Scientist: Which surface does this 88-residue minibinder cover on its target, a GNAT family acetyltransferase from Oscillospiraceae?

Target: MQIEALTPARAGDFFGFFEGAAFCDHPDWAACYCLEGYLDREENRALYRVGQRARRLRAAKMIEEGAMHGYLAYAGGRAVGWCNAGPRGDYRRLSIYEGLIKSEDEGQNIWSAVCFCIAPPFRSQGVATALLRHVCVEAKKRGAQWVEGYPNRGAKDCYEHYHGPKELYLKCGFSADRELEGITVMRRRMEG

Starting binder: MTEEEALALAREILAEAREFARRNGLGSKREFVEFIKRKIRPVRSIEDAEFLRDVMFDEEWDSPNSHFGFGLDVIPEAFRLYLEELRR

Structure prediction before any mutation:
């Protein structure tokens, strides 16, 4: 399995994944394009009101500009998994979680892993684990002091677990830092 | 309708949609669009329907526990269809 950062050259793989393999068991649910984390409420509302084509165009623009963070997992030359991860400050949706930003974090470089999407045939095969480990390696190279994840408490299926389940983070060396409404904040220090 | 009334109705409808999904699994998107469209029919004015649409989208989007995805696609489509009917 090979993991690569999303780049403009890989936009076709990104769209092929989200328009095909990611939702092959539910094709009419296709194509969030993992945008919601970057945008505030009003922008998301407006974008979703127009429809999937508008979201696709916005994602294409963000990829071309280098504004969309994330990593694709490949098996047999095809994208089979995705993780949206990068600097915490780029994820405006995180503001819905009261208490997420602590004063102790001021001045620190923190990365967030905010979304995992694994094609149904490849689930439970360590793809998400490989993605999160890769994110930690890349975050450390980029000077991050912490990587965070935000598993939903009480999630029951893959659509409810798209933040990544708590067990994934524990397996990757993260610890529970605090409990907020609806999520556990999981953290791993990058000093080592 | 007031913000409080819209939020209460939005929460009620979203809870019913989650219960529907829990009992039946994720079905077709069209089933959920029709479900939401039926639940919003008591709202008769264009202004109130538009207000409820935005409140319901925000409630689904802001929810720390809501992860169906139906709020991202289903709510706008249901209201688009319903608003079209009201405008006739």
């Amino acid at each position: 399995m090979q993991i690569e950062a999303l780049t403009p050259a890989r936009a076709g793989d990104f769209f092929g994944f989200f328009e095909g393999a990611a939702f092959c068991d539910h094709p009419d649910w296709a194509a969030c394009y993992c945008l919601e984390g970057y945008l505030d409420r009003e922008e998301n509302r407006a974008l979703y009101r127009v429809g999937q084509r508008a979201r696709r165009l916005r994602a294409a623009k963000m990829i071309e500009e280098g504004a969309m963070h994330g990593y694709l997992a490949y098996a047999g030359g095809r994208a089979v998994g995705w993780c949206n991860a990068g600097p915490r400050g780029d994820y405006r949706r995180l503001s819905i979680y009261e208490g997420l930003i602590k004063s102790e974090d001021e001045g620190q470089n923190i990365w967030s892993a905010v979304c995992f999407c694994i094609a149904p045939p490849f689930r439970s095969q360590g793809v998400a684990t490989a993605l999160l480990r890769h994110v930690c390696v890349e975050a450390k190279k980029r000077g991050a002091q912490w990587v965070e994840g935000y598993p939903n408490r009480g999630a029951k299926d893959c659509y409810e677990h798209y933040h990544g389940p708590k067990e994934l983070y524990l397996k990757c060396g993260f610890s529970a830092d605090r409990e907020l409404e609806g999520i556990t904040v999981m953290r791993r220090r990058m000093e080592g | 309708m007031t913000e409080e009334e819209a939020l209460a109705l939005a929460r009620e409808i979203l809870a019913e949609a989650r219960e529907f999904a829990r009992r039946n699994g994720l079905g077709s998107k069209r089933e959920f669009v029709e479900f939401i469209k039926r639940k919003i029919r008591p709202v008769r004015s264009i202004e109130d329907a538009e207000f409820l649409r935005d409140v319901m989208f925000d409630e689904e989007w802001d929810s720390p526990n809501s992860h169906f995805g139906f709020g991202l696609d289903v709510i706008p489509e249901a209201f688009r269809l319903y608003l079209e009917e009201l405008r006739r």

Colleague: It covers an arginine-rich helix carrying target R41, R45, Y48 and R49, and reaches over to W29, R93 and Y159. Every structure and binding effect here is computed rather than measured.

Scientist: Binder L72 rests on target Y48, and D73 pairs with target R55. Explain what L72I/D73E does to binding.

Colleague: It is predicted to impair binding. I72 touches target C32 and Y48 and E73 keeps the salt bridge, but binder R53 leaves target R49. These contacts don't clearly explain the decline.

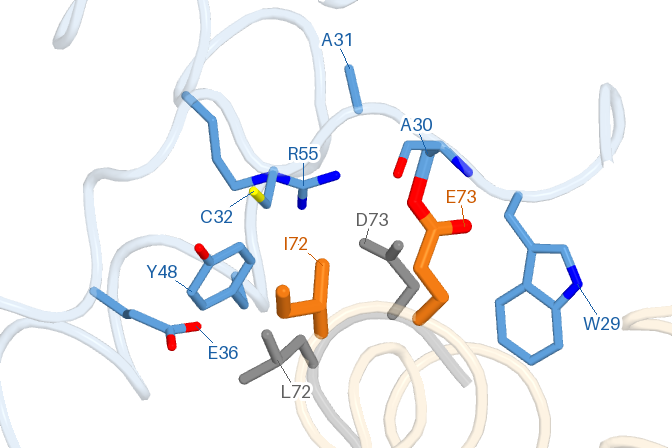
L72I/D73E near target C32, Y48 and R55, with old side chains gray, new ones orange and target residues blue. Here and below, any dashes link polar atoms that lie close in one sampled model; some don't hold up in repeat predictions, and the text doesn't count them.

Scientist: Loop residue S45 has no steady contact. In helix 3, F57 touches target N44, R45 and Y48, and W61 sits among target E36, R41, N44, R93 and I96. With S45T/F57L/W61Y, should we expect improvement?

Colleague: Yes, improvement is expected, and this mutant becomes the parent sequence. T45 makes no steady contact, and L57 keeps only target R45. Y61 retains most of tryptophan's neighbours and hydrogen-bonds to the target L39 backbone. Its hydroxyl may help, though no change is isolated.

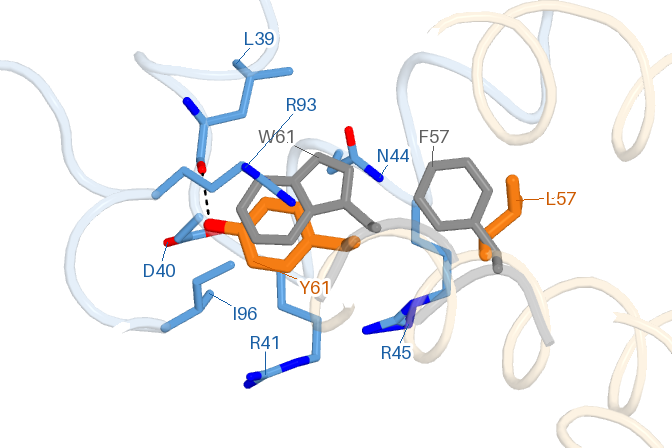
W61Y and F57L beside target L39, R41, R45 and R93.

Scientist: L57 leans on target R45, while D58 touches target R41 and pairs with R45. Does L57Y/D58W favour binding or disfavour it?

Colleague: The prediction strongly disfavours it, giving no reliable bound arrangement. Added bulk and a missing acid probably suit these arginines poorly.

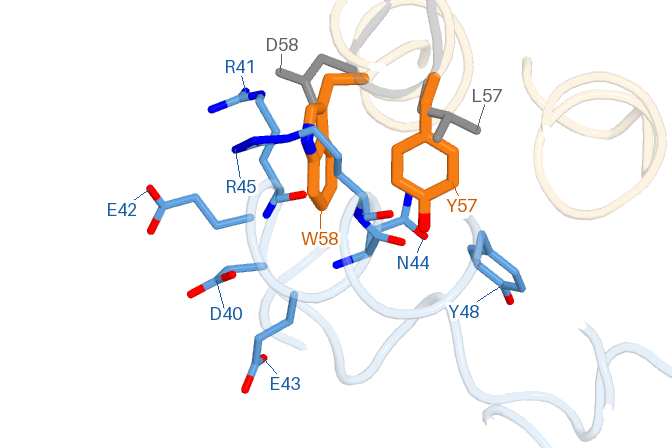
L57Y/D58W laid onto the parent's pose, near target R41 and R45.

Scientist: Y61 nestles between target L39, R41, R93 and I96, and loop residue L72 contacts target C32, Y48 and R55. Predict how Y61N/L72E shifts affinity.

Colleague: Downward; affinity likely drops sharply, and the binder cannot be placed with confidence. Both changes trade packing surface for polar groups, so either could be responsible.

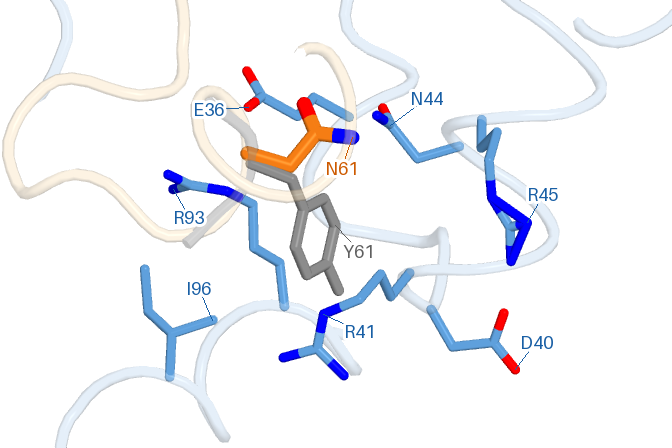
Y61N laid onto the parent's pose, near target R41, R93 and I96.

Scientist: D62 pairs with target R41, S66 hydrogen-bonds to target R93, and L72 lies against target Y48. Would D62A/S66D/L72M be an upgrade?

Colleague: No, a large predicted downgrade, with no trustworthy pose. Alanine cannot keep the salt bridge, which is one possible cause.

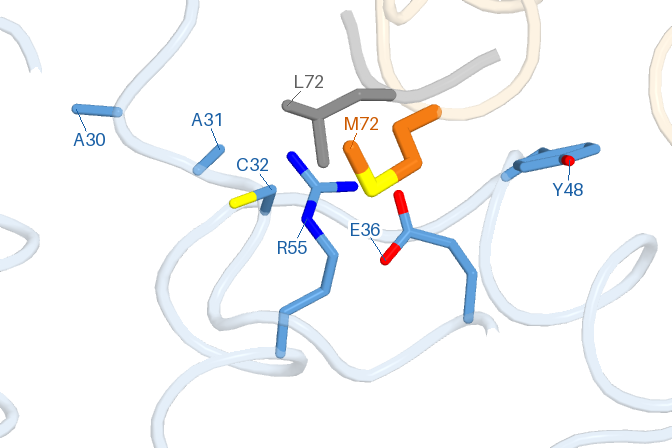
L72M near target C32, Y48 and R55.

Scientist: In the loops, L26 touches target W29 and Y159, while N65 grazes target N152, R153 and G182. What does L26Y/N65L do?

Colleague: It severely impairs predicted binding and leaves the placement uncertain. Tyrosine may crowd the target's aromatic rings, but N65L could also be responsible.

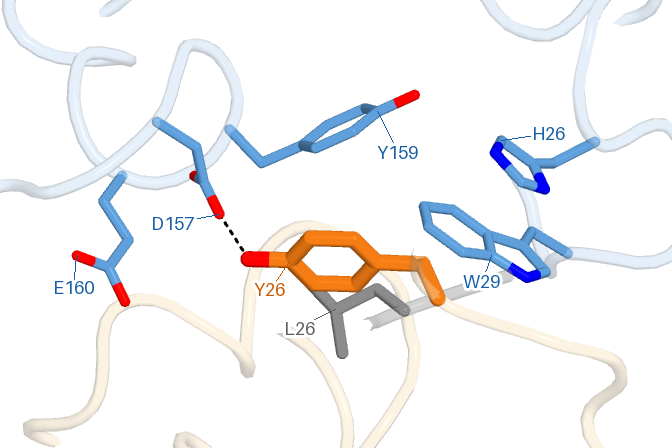
L26Y beside target W29 and Y159.

Scientist: R53 lies against target R49, positive beside positive, and loop residue P64 touches target E181 and G182. Should R53Q/P64G improve the binder?

Colleague: Yes, we expect improvement, and this is the new parent sequence. Q53 still touches target R49, without the like charge. G64 makes a backbone hydrogen bond to target H163, binder N65 makes one to R93, and binder H67 gains F23 and C32, though some earlier contacts go. Reduced repulsion and a more flexible loop may both contribute.

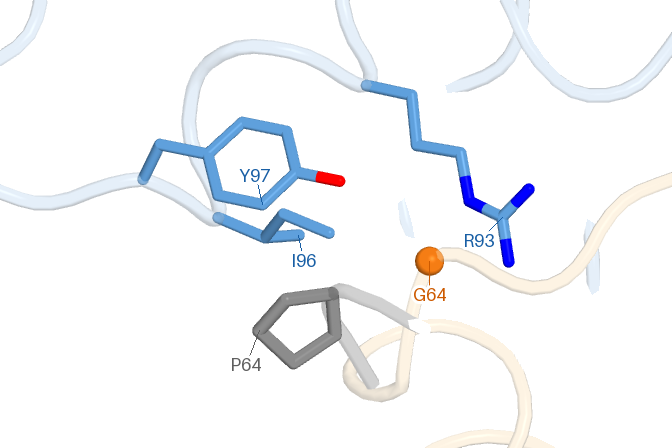
P64G near target R93, I96 and Y97, with the old binder laid onto the new pose.

Scientist: S63 brushes target R93, while N65 has that backbone bond and touches target Y159. Does S63N/N65E favour binding?

Colleague: Neither way, the prediction suggests, so the parent sequence stays. Both new residues only skim the target. Binder G64 loses its bond while H67 gains one to the target F116 backbone, perhaps an even trade.

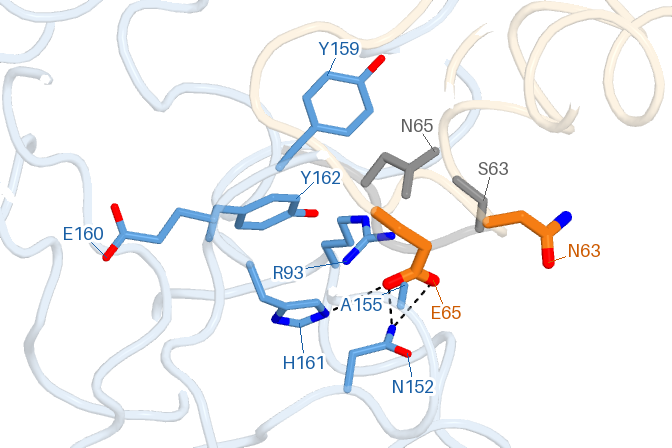
S63N/N65E near target R93, N152 and Y162.

Scientist: R22, in helix 1, pairs with target E160, and L72 still touches target C32, Y48 and R55. Which way does R22F/L72V shift affinity?

Colleague: Affinity likely drops. V72 keeps those neighbours, but F22 finds no steady partner, and binder H67 loses target C32, C34 and C115. The missing salt bridge may contribute.

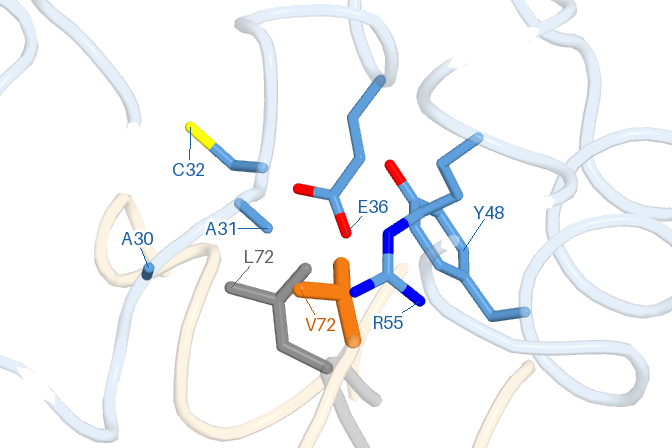
L72V beside target C32, Y48 and R55.

Scientist: E50, in helix 3, hardly reaches target R49, and S63 hardly reaches target R93. Suppose we swap in E50D/S63N. Is that an upgrade?

Colleague: More of a wash, as modelled, and it isn't kept. D50 forms a salt bridge with target R49, and N63 stays peripheral. Binder G64 and N65 lose backbone bonds, possibly cancelling the gain.

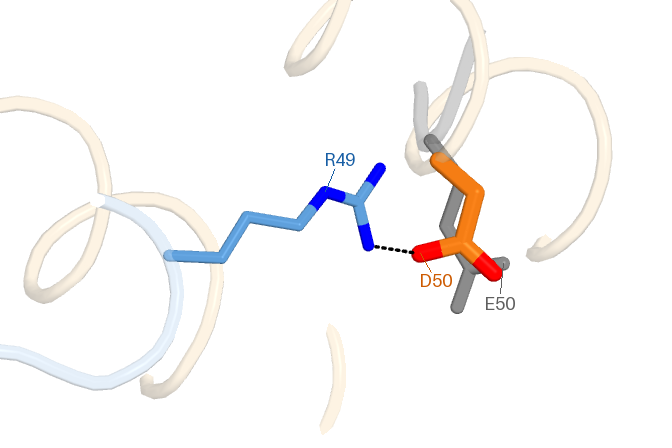
E50D beside target R49.

Scientist: K29, in helix 2, contacts target D28 and W29. Loop residue H67 sits among target F18, F23, Y162 and several cysteines, and F68 touches target F23, H26, W29, Y159 and Y162. Explain the effect of K29W/H67K/F68E.

Colleague: It greatly impairs computed binding. The new tryptophan keeps lysine's neighbours but not its hydrogen bonds, and K67 and E68 make no steady contact. Losing both rings from this largely nonpolar pocket is a plausible cause.

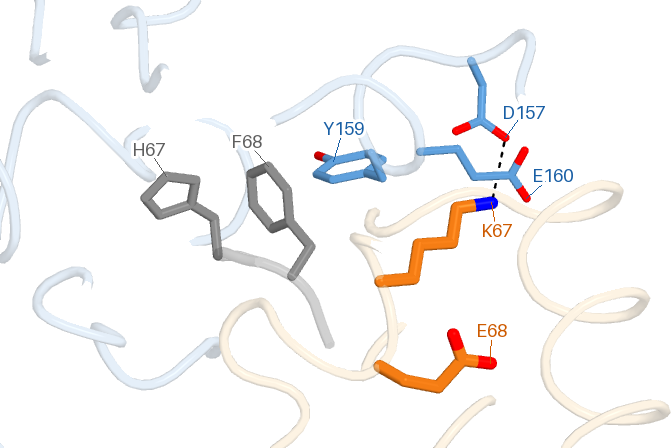
H67K/F68E near target D157, Y159 and E160, with the old binder laid onto the new pose.

Scientist: A21, in helix 1, grazes target Y159. D54, in helix 3, touches target R45 and pairs with R49. Should we expect improvement from A21T/D54W?

Colleague: No, expect a steep decline. T21 rests on target Y159 and W54 on R45, but the salt bridge disappears. The extra packing apparently cannot replace it.

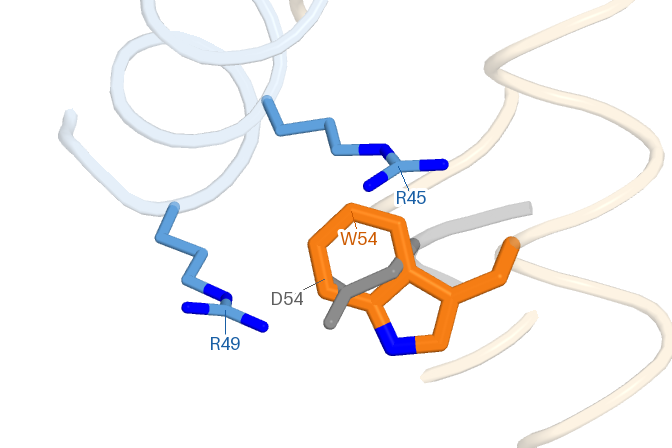
D54W beside target R45 and R49.

Scientist: Take the same A21 and D54, plus loop residue F70, which rests on target W29. Does A21N/D54L/F70Y favour binding?

Colleague: The prediction disfavours it heavily. N21 has no steady contact, Y70 keeps target W29, and L54 touches R45 and R49 without pairing charges. That again points to the acid, although both mutants also alter position 21.

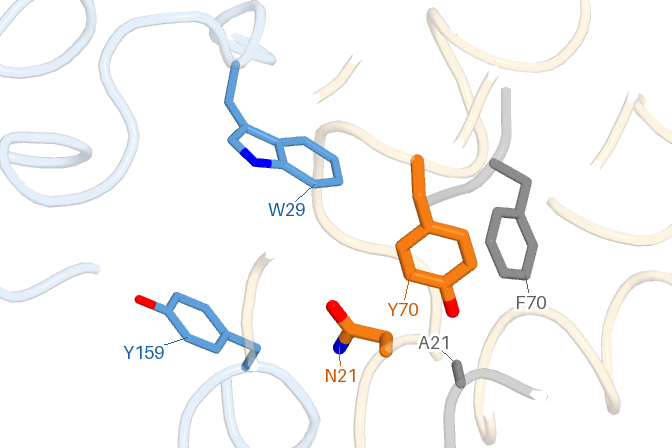
A21N and F70Y near target W29 and Y159.

Scientist: G64 bonds to target H163, and L72 contacts target C32, Y48 and R55. Predict the direction for G64A/L72T.

Colleague: Downward; affinity likely falls. A64 touches target G182 instead of H163, and T72 and binder H67 both lose target C32. The loop may need glycine's flexibility, leucine's nonpolar reach, or both.

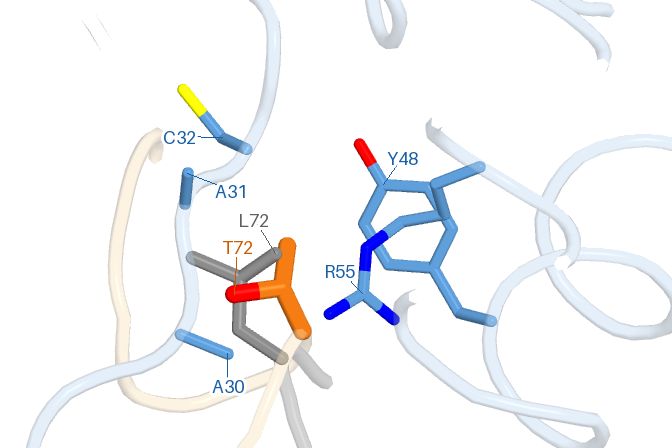
L72T near target C32, Y48 and R55.

Scientist: D62 pairs with target R41, and P76, in helix 4, touches target R49. Is D62I/P76F an upgrade?

Colleague: No, a major predicted downgrade. The binder shifts, with F76 against target R45, Y48 and R49, and I62 just brushing R93 and I96. The lost acid or the bulky ring may force this rearrangement.

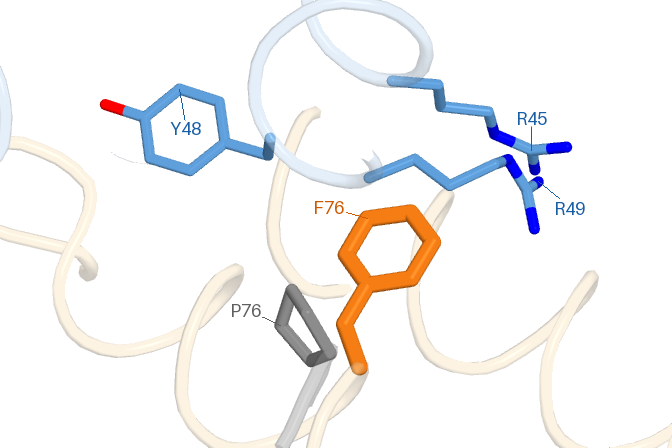
P76F beside target R45, Y48 and R49.

Scientist: S63 skims target R93, F68 lies among the target's aromatic rings, and E84, in helix 4, has no steady contact. What does S63N/F68R/E84A do?

Colleague: It leaves predicted binding about unchanged and isn't kept. N63 and A84 make little or no contact. R68 still touches target F23 and H26 and pairs with D25 and E160, which may offset the lost aromatic packing.

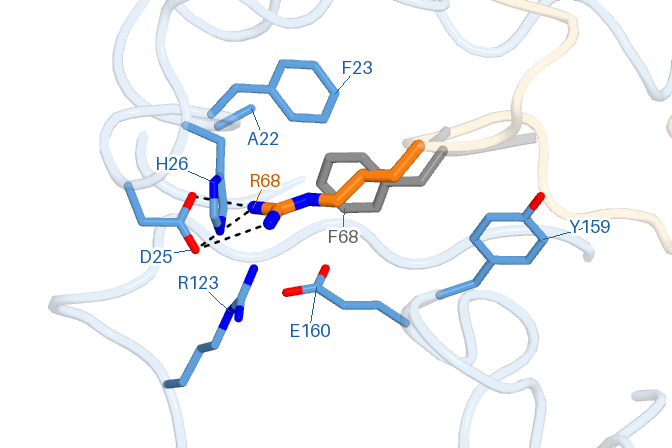
F68R among target F23, D25, H26 and E160.

Scientist: Which design comes out best overall?

Colleague: The one carrying S45T/R53Q/F57L/W61Y/P64G. Its interface is confidently modelled, and it is predicted to bind far better than the start.

Final binder: MTEEEALALAREILAEAREFARRNGLGSKREFVEFIKRKIRPVRTIEDAEFLQDVMLDEEYDSGNSHFGFGLDVIPEAFRLYLEELRR

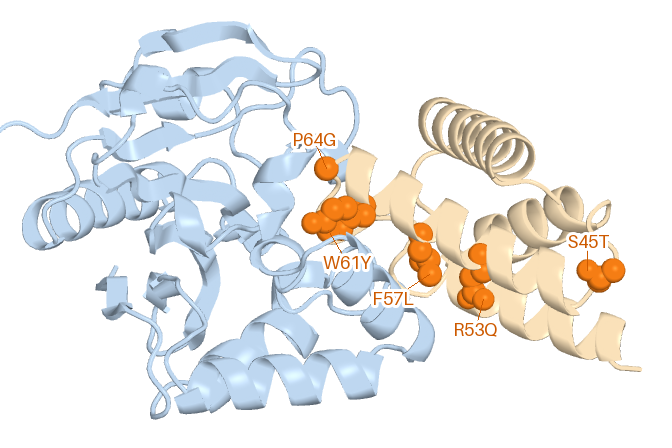
The final complex, with the target pale blue, the binder pale orange and changed side chains as orange spheres.

Scientist: So what does this target want from a binder?

Colleague: Since changes come in groups, individual preferences are inferences. The predictions favour acids at binder positions 54, 58 and 62, facing target R49, R45 and R41, with neutral glutamine at 53 and leucine at 57. They favour tyrosine at 61 for packing and hydrogen bonding, glycine at 64, histidine at 67 in the cysteine-lined pocket, and leucine at 72. Position 68 takes phenylalanine or, apparently, arginine. Binder L26, K29 and F70 cover target W29, and R22 pairs with target E160.

The predictions argue against replacing those acids with hydrophobic residues, adding bulky rings at 26 or 76, or putting charges at 67 and 68 together.